# Substitutions in a minibinder directed at FliT

The starting design was a 67-residue minibinder modelled with its first two helices against a largely helical surface of the flagellar protein FliT from Bacillota.

Target sequence: MENEKVEYLINMINDMDIKDKLRLAICMSQSKWSGLIYNTKENYEKFDAMLKEVDEEYRTTLINFAKYKLVMFAMAKLMEMETTEQNKVALYLFNSIN

Starting design: MSPEVLAALLSFLLKQGFSDEDAVDIAEYFVKNPKDKIKSTDPEVIRKAVIKYLKKYNPSLLKILEQ

Predicted starting complex, target first:
Amino acid sequence: MENEKVEYLINMINDMDIKDKLRLAICMSQSKWSGLIYNTKENYEKFDAMLKEVDEEYRTTLINFAKYKLVMFAMAKLMEMETTEQNKVALYLFNSIN
Amino acid sequence: MSPEVLAALLSFLLKQGFSDEDAVDIAEYFVKNPKDKIKSTDPEVIRKAVIKYLKKYNPSLLKILEQ
């Protein structure tokens, strides 16, 4: 049970390219986890609302948003985890970048 | 690059005031270029390596390191 959340995040990290891994590492390094709920979730909802207004001609922007969305979704899941689980994910992430 | 050195590099860049995306670009360079490897968590070793990178690839950002 406790390893299930960590394994889920590890699988998400394995799907990230090096830039998204670095973006996640920055988010985890700067995090004050209670504040991140507001910043991560609110920013995700604002960005999602903006996408409903974007014409299909902004396809490149949508692709870049999808990558950003993966990082934000990973952060939201991390905020549901205990500190020991978060530390396991952080250790995996930093080792996987090399 | 060891996880400890990577963490020190990211912490250094953010403390200096680089934007998140500039910090990502700089860190990606050092991860992908082992010849320019940073081998120390010492901020002065990191600063020298970052200055060398910026002089070659993005000199306009050197002003961030002046303060």
């Amino acid at each position: 049970m406790e390893n299930e959340k960590v394994e889920y995040l590890i699988n998400m990290i394995n799907d990230m390219d090096i830039k998204d891994k670095l973006r996640l590492a920055i988010c985890m390094s700067q995090s004050k986890w209670s504040g991140l709920i507001y910043n991560t979730k609110e920013n995700y909802e604002k960005f999602d609302a903006m996408l409903k207004e974007v014409d299909e001609e902004y396809r490149t922007t949508l692709i870049n948003f999808a990558k950003y969305k993966l990082v934000m979704f990973a952060m939201a899941k991390l905020m549901e985890m205990e500190t020991t689980e978060q530390n396991k994910v952080a250790l995996y992430l930093f080792n996987s970048i090399n | 690059m060891s996880p400890e050195v990577l963490a020190a590099l990211l912490s250094f860049l953010l403390k200096q005031g680089f934007s998140d995306e500039d910090a990502v670009d700089i860190a990606e360079y050092f991860v992908k270029n082992p010849k320019d490897k940073i081998k120390s968590t010492d901020p002065e070793v990191i600063r020298k390596a970052v200055i060398k990178y910026l002089k070659k690839y993005n000199p306009s950002l050197l002003k961030i390191l002046e303060q």

On the binder's first helix, Pro3, Leu6, Ala7 and Leu10 gathered around Phe94 of FliT, while Leu10 and Leu14 covered the target's Ile26. The second helix lay across FliT's Ile18 and Leu22 and formed salt bridges with its Lys19 and Arg23. All structures and binding effects were predicted by computation, and experiments might show otherwise. Each mutant was compared with the best design so far, called the template, from which it was made.

1. The first mutant had isoleucine in place of Leu14, a first-helix residue resting against Ile26 and Gln30 of FliT. It ranked about level with the template, which was retained. Isoleucine kept both contacts, suggesting that either shape fitted here, although the binder's Met1 lost its backbone hydrogen bond to the target's Asn98.

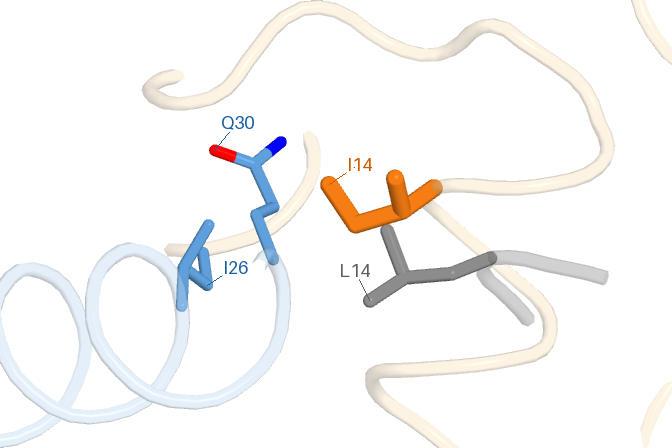
Isoleucine (orange) in place of Leu14 (gray), with the target's Ile26 and Gln30 in blue. Only one of the repeated predictions is pictured each time, with dashes for its possible hydrogen bonds; the text follows the consensus of the predictions, so the two can differ.

2. Isoleucine was tried in place of Leu6, which met the target's Phe94 and Ile97. This mutant came out ahead in the prediction and became the template. Position 6 kept its partners, while the binder's Leu10 gained FliT's Leu22 and its Glu28 left FliT's Ile18. Branching nearer the backbone may have adjusted how the helix settled.

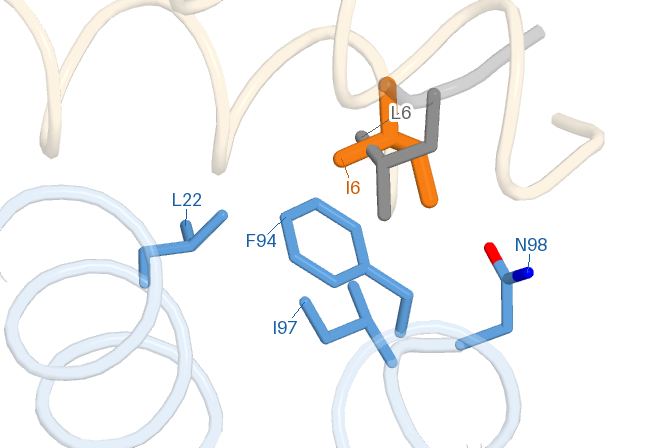
Isoleucine in place of Leu6, with FliT's Leu22, Phe94, Ile97 and Asn98.

3. Aspartate was put in place of Ala7, another neighbour of the target's Phe94. The mutant ranked lower. Aspartate kept that contact and hydrogen-bonded to FliT's Ser29, but the binder's Leu10 lost the target's Leu22. The new bond probably did not repay the cost of placing a charge beside a nonpolar patch.

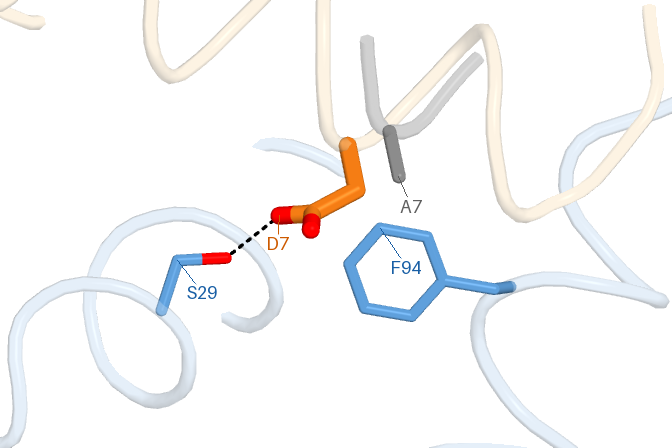
Aspartate in place of Ala7, with FliT's Ser29 and Phe94.

4. In the N-terminal loop, arginine stood in place of Met1, whose backbone hydrogen-bonded to Asn98 of FliT. The substitution was predicted to impair binding. Arginine only grazed Asn98, which suggested that a side chain could influence a bond made by its backbone.

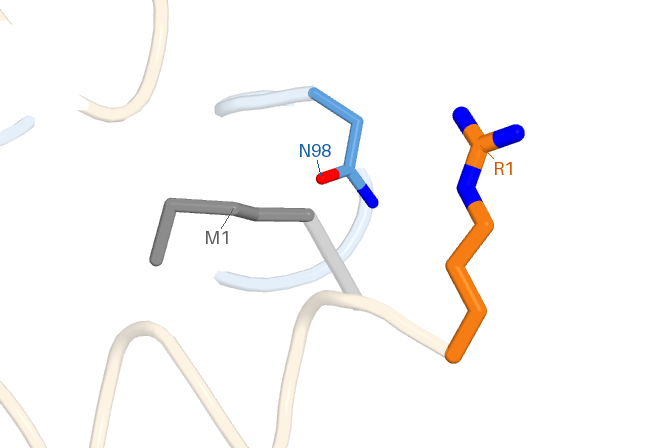
Arginine in place of Met1 near FliT's Asn98, with the old binder superposed on the new pose.

5. Methionine was introduced in place of Leu10, which lay against the target's Leu22 and Ile26. The mutant scored far below the template. It could not be placed reliably on FliT, so its contacts were unknown, but hydrophobic character alone appeared insufficient here.

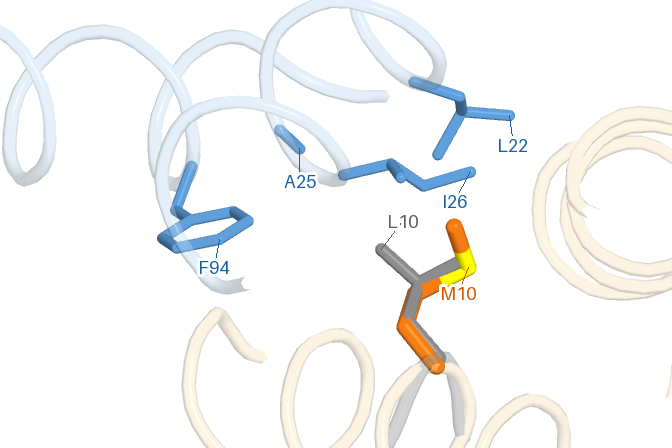
Methionine in place of Leu10, with FliT's Leu22, Ala25, Ile26 and Phe94.

6. On the second helix, phenylalanine went in place of Glu21, the salt-bridge partner of FliT's Arg23. This mutant was expected to be a weaker binder. The ring settled against the target's Tyr68, a contact that apparently did not make up for the lost charge pair.

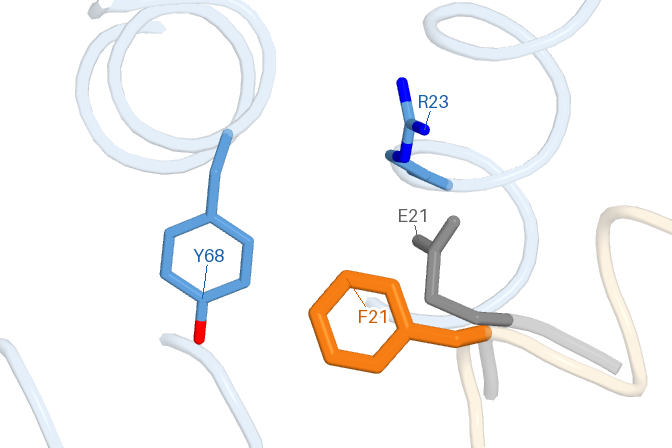
Phenylalanine in place of Glu21, with FliT's Arg23 and Tyr68.

7. Two second-helix substitutions came together: aspartate in place of Glu28, which formed a salt bridge with the target's Lys19, and methionine in place of Lys32, which touched the target's Ile18. The mutant came out far behind in the prediction, with no dependable binding mode. Aspartate's shorter reach may have mattered, but neither substitution was tested alone.

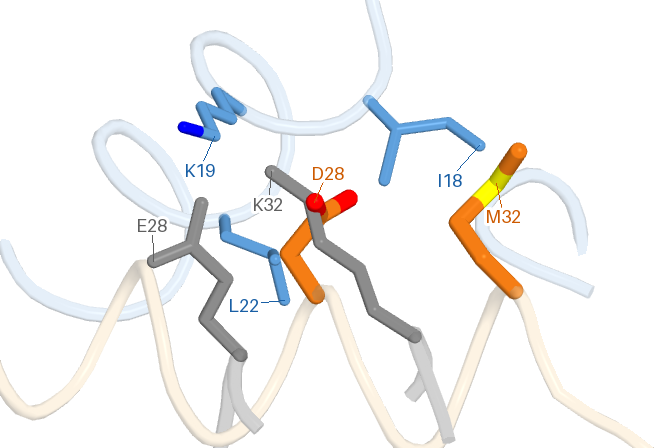
Aspartate in place of Glu28 and methionine in place of Lys32, with FliT's Ile18, Lys19 and Leu22.

8. At the start of the first helix, aspartate was put in place of Pro3, which contacted Phe94 and Asn95 of FliT. The mutant ranked far lower, and its position on the target was uncertain. A carboxylate was probably ill suited to the nonpolar surface around Phe94.

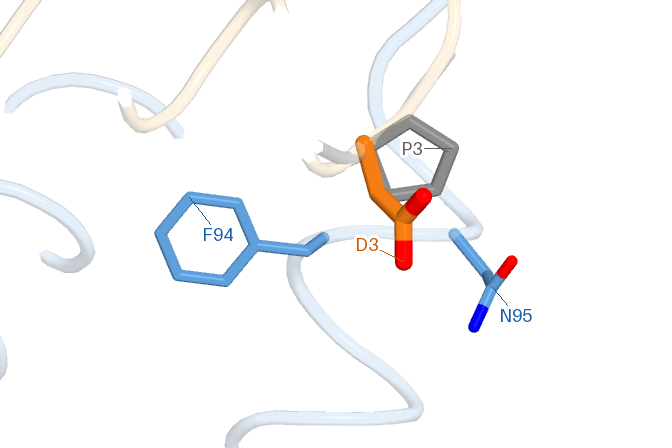
Aspartate in place of Pro3, superposed on the earlier pose, with FliT's Phe94 and Asn95.

9. Glutamine was tried in place of Glu28, which both lay against and paired with the target's Lys19. This was predicted to impair binding severely, and no trustworthy arrangement emerged. Since glutamine has nearly the size of glutamate but is neutral, the result pointed to the importance of the negative charge.

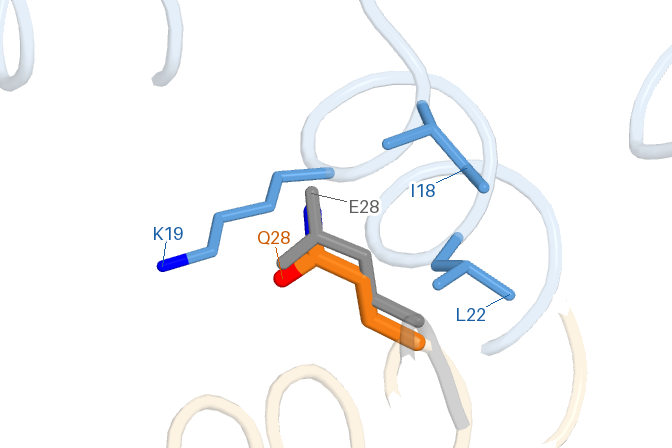
Glutamine in place of Glu28, with FliT's Ile18, Lys19 and Leu22.

10. Alanine went in place of Leu10, the first-helix contact for FliT's Leu22 and Ile26. The mutant scored far below the template and lacked a well-defined placement. A lone methyl group presumably left too much of this hydrophobic surface uncovered.

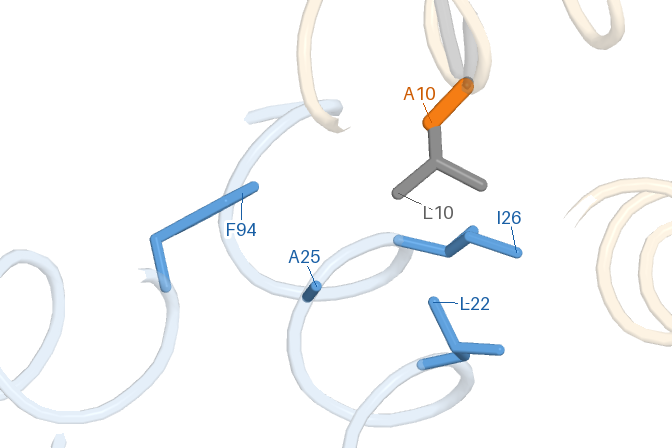
Alanine in place of Leu10, superposed on the earlier pose, with FliT's Leu22, Ala25, Ile26 and Phe94.

11. Glutamine was introduced in place of Leu10, facing the same Leu22 and Ile26 of the target. A much weaker binder was expected, and the complex could not be modelled with confidence. Burying a polar amide among these aliphatic side chains would probably have been costly.

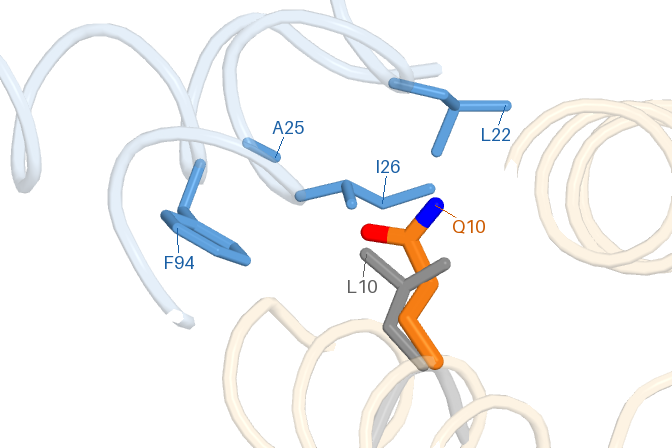
Glutamine in place of Leu10, superposed on the earlier pose, with FliT's Leu22, Ala25, Ile26 and Phe94.

12. This mutant carried histidine in place of Met1, whose backbone bonded to FliT's Asn98, and aspartate in place of Glu21, which paired with FliT's Arg23. It ranked far lower, with no reliable docking geometry. Either interaction may have been disturbed, and the two effects could not be separated.

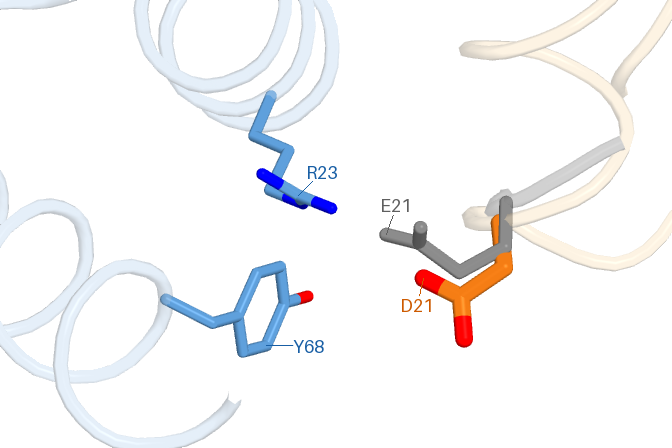
Aspartate in place of Glu21, with FliT's Arg23 and Tyr68.

13. Tyrosine in place of Leu10 was combined with valine in place of Leu14; between them, the leucines had covered the target's Leu22, Ile26 and Gln30. The pair was predicted to improve binding, and both entered the template. The binder shifted: Tyr10 lay against FliT's Ile26 and Phe65 and hydrogen-bonded to its Asn64, while Val14 only brushed its Thr60 and Asn64. The binder's Ile6 moved from the target's Phe94 and Ile97 to Leu22 and Ile26. The smaller valine may have made room for the ring, but neither substitution could be credited alone.

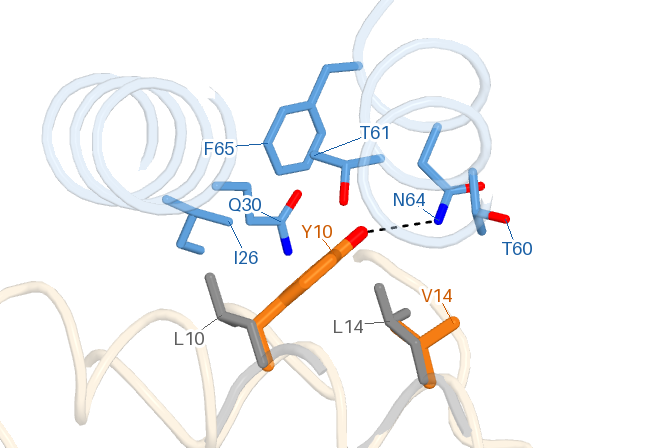
Tyrosine in place of Leu10 and valine in place of Leu14 near FliT's Ile26, Gln30, Thr60, Asn64 and Phe65, with the old binder superposed on the new pose.

14. Isoleucine was put in place of Pro3, which now rested only on FliT's Phe94. The mutant scored above the template and replaced it. Isoleucine reached the target's Ala25, Ser29 and Ala90 as well as Phe94, and the binder's Ile6 and Val31 gained FliT's Ile97 and Leu22, respectively. The larger nonpolar side chain seemed to fill space between two target helices.

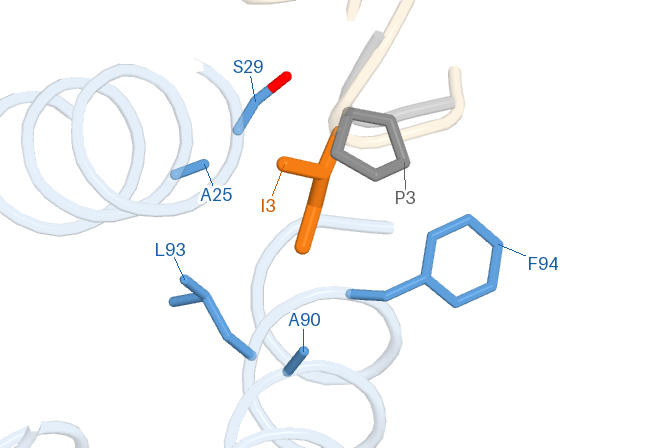
Isoleucine in place of Pro3, with FliT's Ala25, Ser29, Ala90, Leu93 and Phe94.

15. Glutamine stood in place of Met1, which had kept its backbone bond to the target's Asn98. The mutant came out far behind in the prediction. Glutamine scarcely reached Asn98, and the binder's Ile3 and Ile6 lost some packing, although its Tyr10 and Ser11 picked up FliT's Thr61 and Glu57. As with arginine, a polar replacement appeared to loosen the N-terminus.

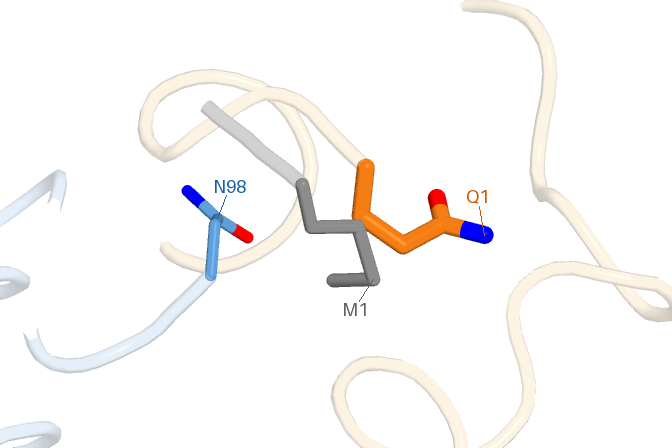
Glutamine in place of Met1, with FliT's Asn98.

16. On the second helix, serine went in place of Asp20, which formed a salt bridge with FliT's Arg23 and touched its Asn64 and Phe65. The mutant ranked higher and became the template. Serine kept only the Asn64 contact, and the binder's Tyr10 and Ser11 lost hydrogen bonds to the target's Asn64 and Gln30. These losses did not explain the gain, though removing a charge beside Phe65 may have helped.

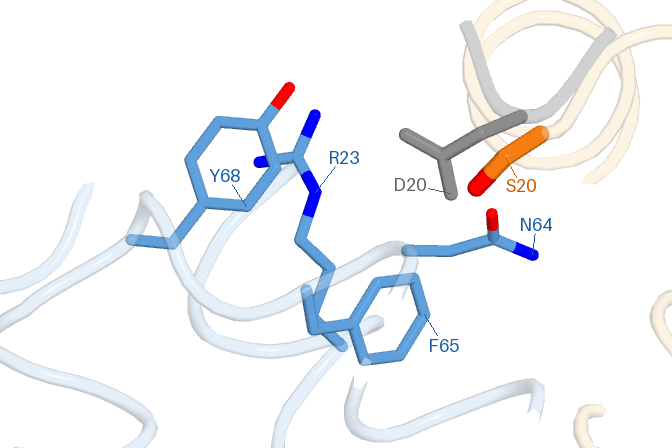
Serine in place of Asp20, with FliT's Arg23, Asn64, Phe65 and Tyr68.

17. Lysine was tried in place of Ala27, a second-helix residue in slight contact with the target's Leu22. The mutant was expected to be a far weaker binder and had no convincing position on FliT. A long cationic side chain probably fitted poorly beside Leu22 and the target's positive Lys19 and Arg23.

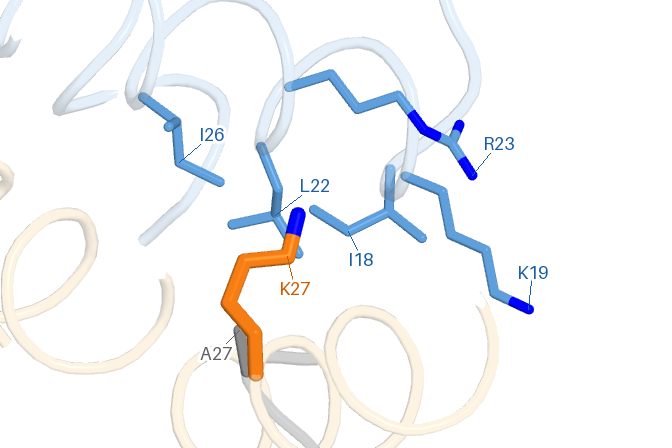
Lysine in place of Ala27, superposed on the earlier pose, with FliT's Ile18, Lys19, Leu22, Arg23 and Ile26.

18. Alanine was introduced in place of Ser2, a loop residue at the fringe of the target's Phe94. The ranking was essentially unchanged, and the template was kept. Alanine made the same marginal contact, so neither side chain seemed to contribute much.

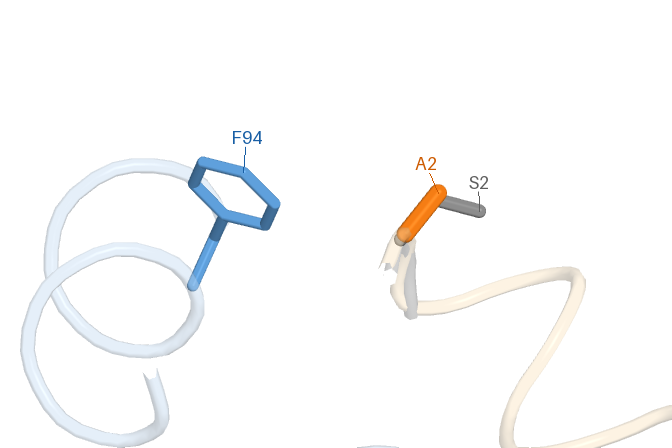
Alanine in place of Ser2, with FliT's Phe94.

The best design was mutant 16, which had accumulated Ile3, Ile6, Tyr10, Val14 and Ser20. It ranked far higher than the starting design, and its interface was predicted with confidence.

Final design: MSIEVIAALYSFLVKQGFSSEDAVDIAEYFVKNPKDKIKSTDPEVIRKAVIKYLKKYNPSLLKILEQ

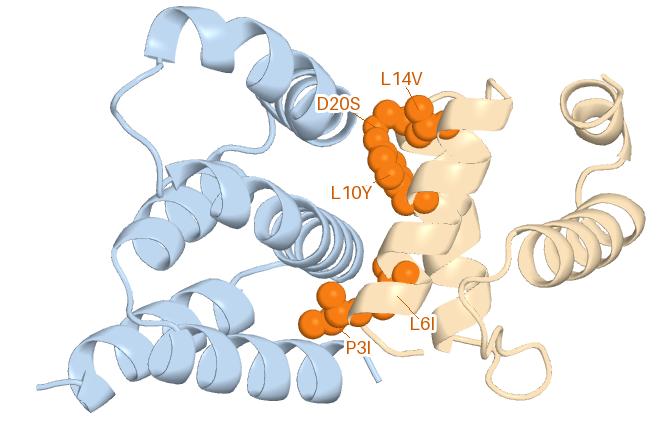
The final complex, with FliT in pale blue, the binder in pale orange and the side chains that differ from the start as orange spheres.

The predictions favored a first helix that covered FliT's nonpolar surface with well-fitted hydrophobic side chains: Ile3 against the target's Ala25, Ala90 and Leu93, Ile6 against its Leu22, Ile26 and Ile97, and Tyr10 against its Ile26 and Phe65. Position 10 was selective, since methionine, alanine and glutamine all fell far below leucine, and tyrosine was tested only alongside Val14. Aspartate was disfavored at positions 3 and 7. Met1, with its backbone bond to FliT's Asn98, was preferred to arginine or glutamine.

On the second helix, the predictions favored acidic residues around the target's Lys19, where Asp25 formed a salt bridge and Glu28 finally made packing contact, with Val24, Val31 and Lys32 covering the adjoining surface. Glutamate was preferred to phenylalanine at position 21 and ended up hydrogen-bonded to FliT's Tyr68. Not every salt bridge was worth keeping, as small, neutral serine outranked aspartate at position 20. The clearest changes to avoid on this helix were a neutral amide in place of Glu28 and a long, positive side chain in place of Ala27.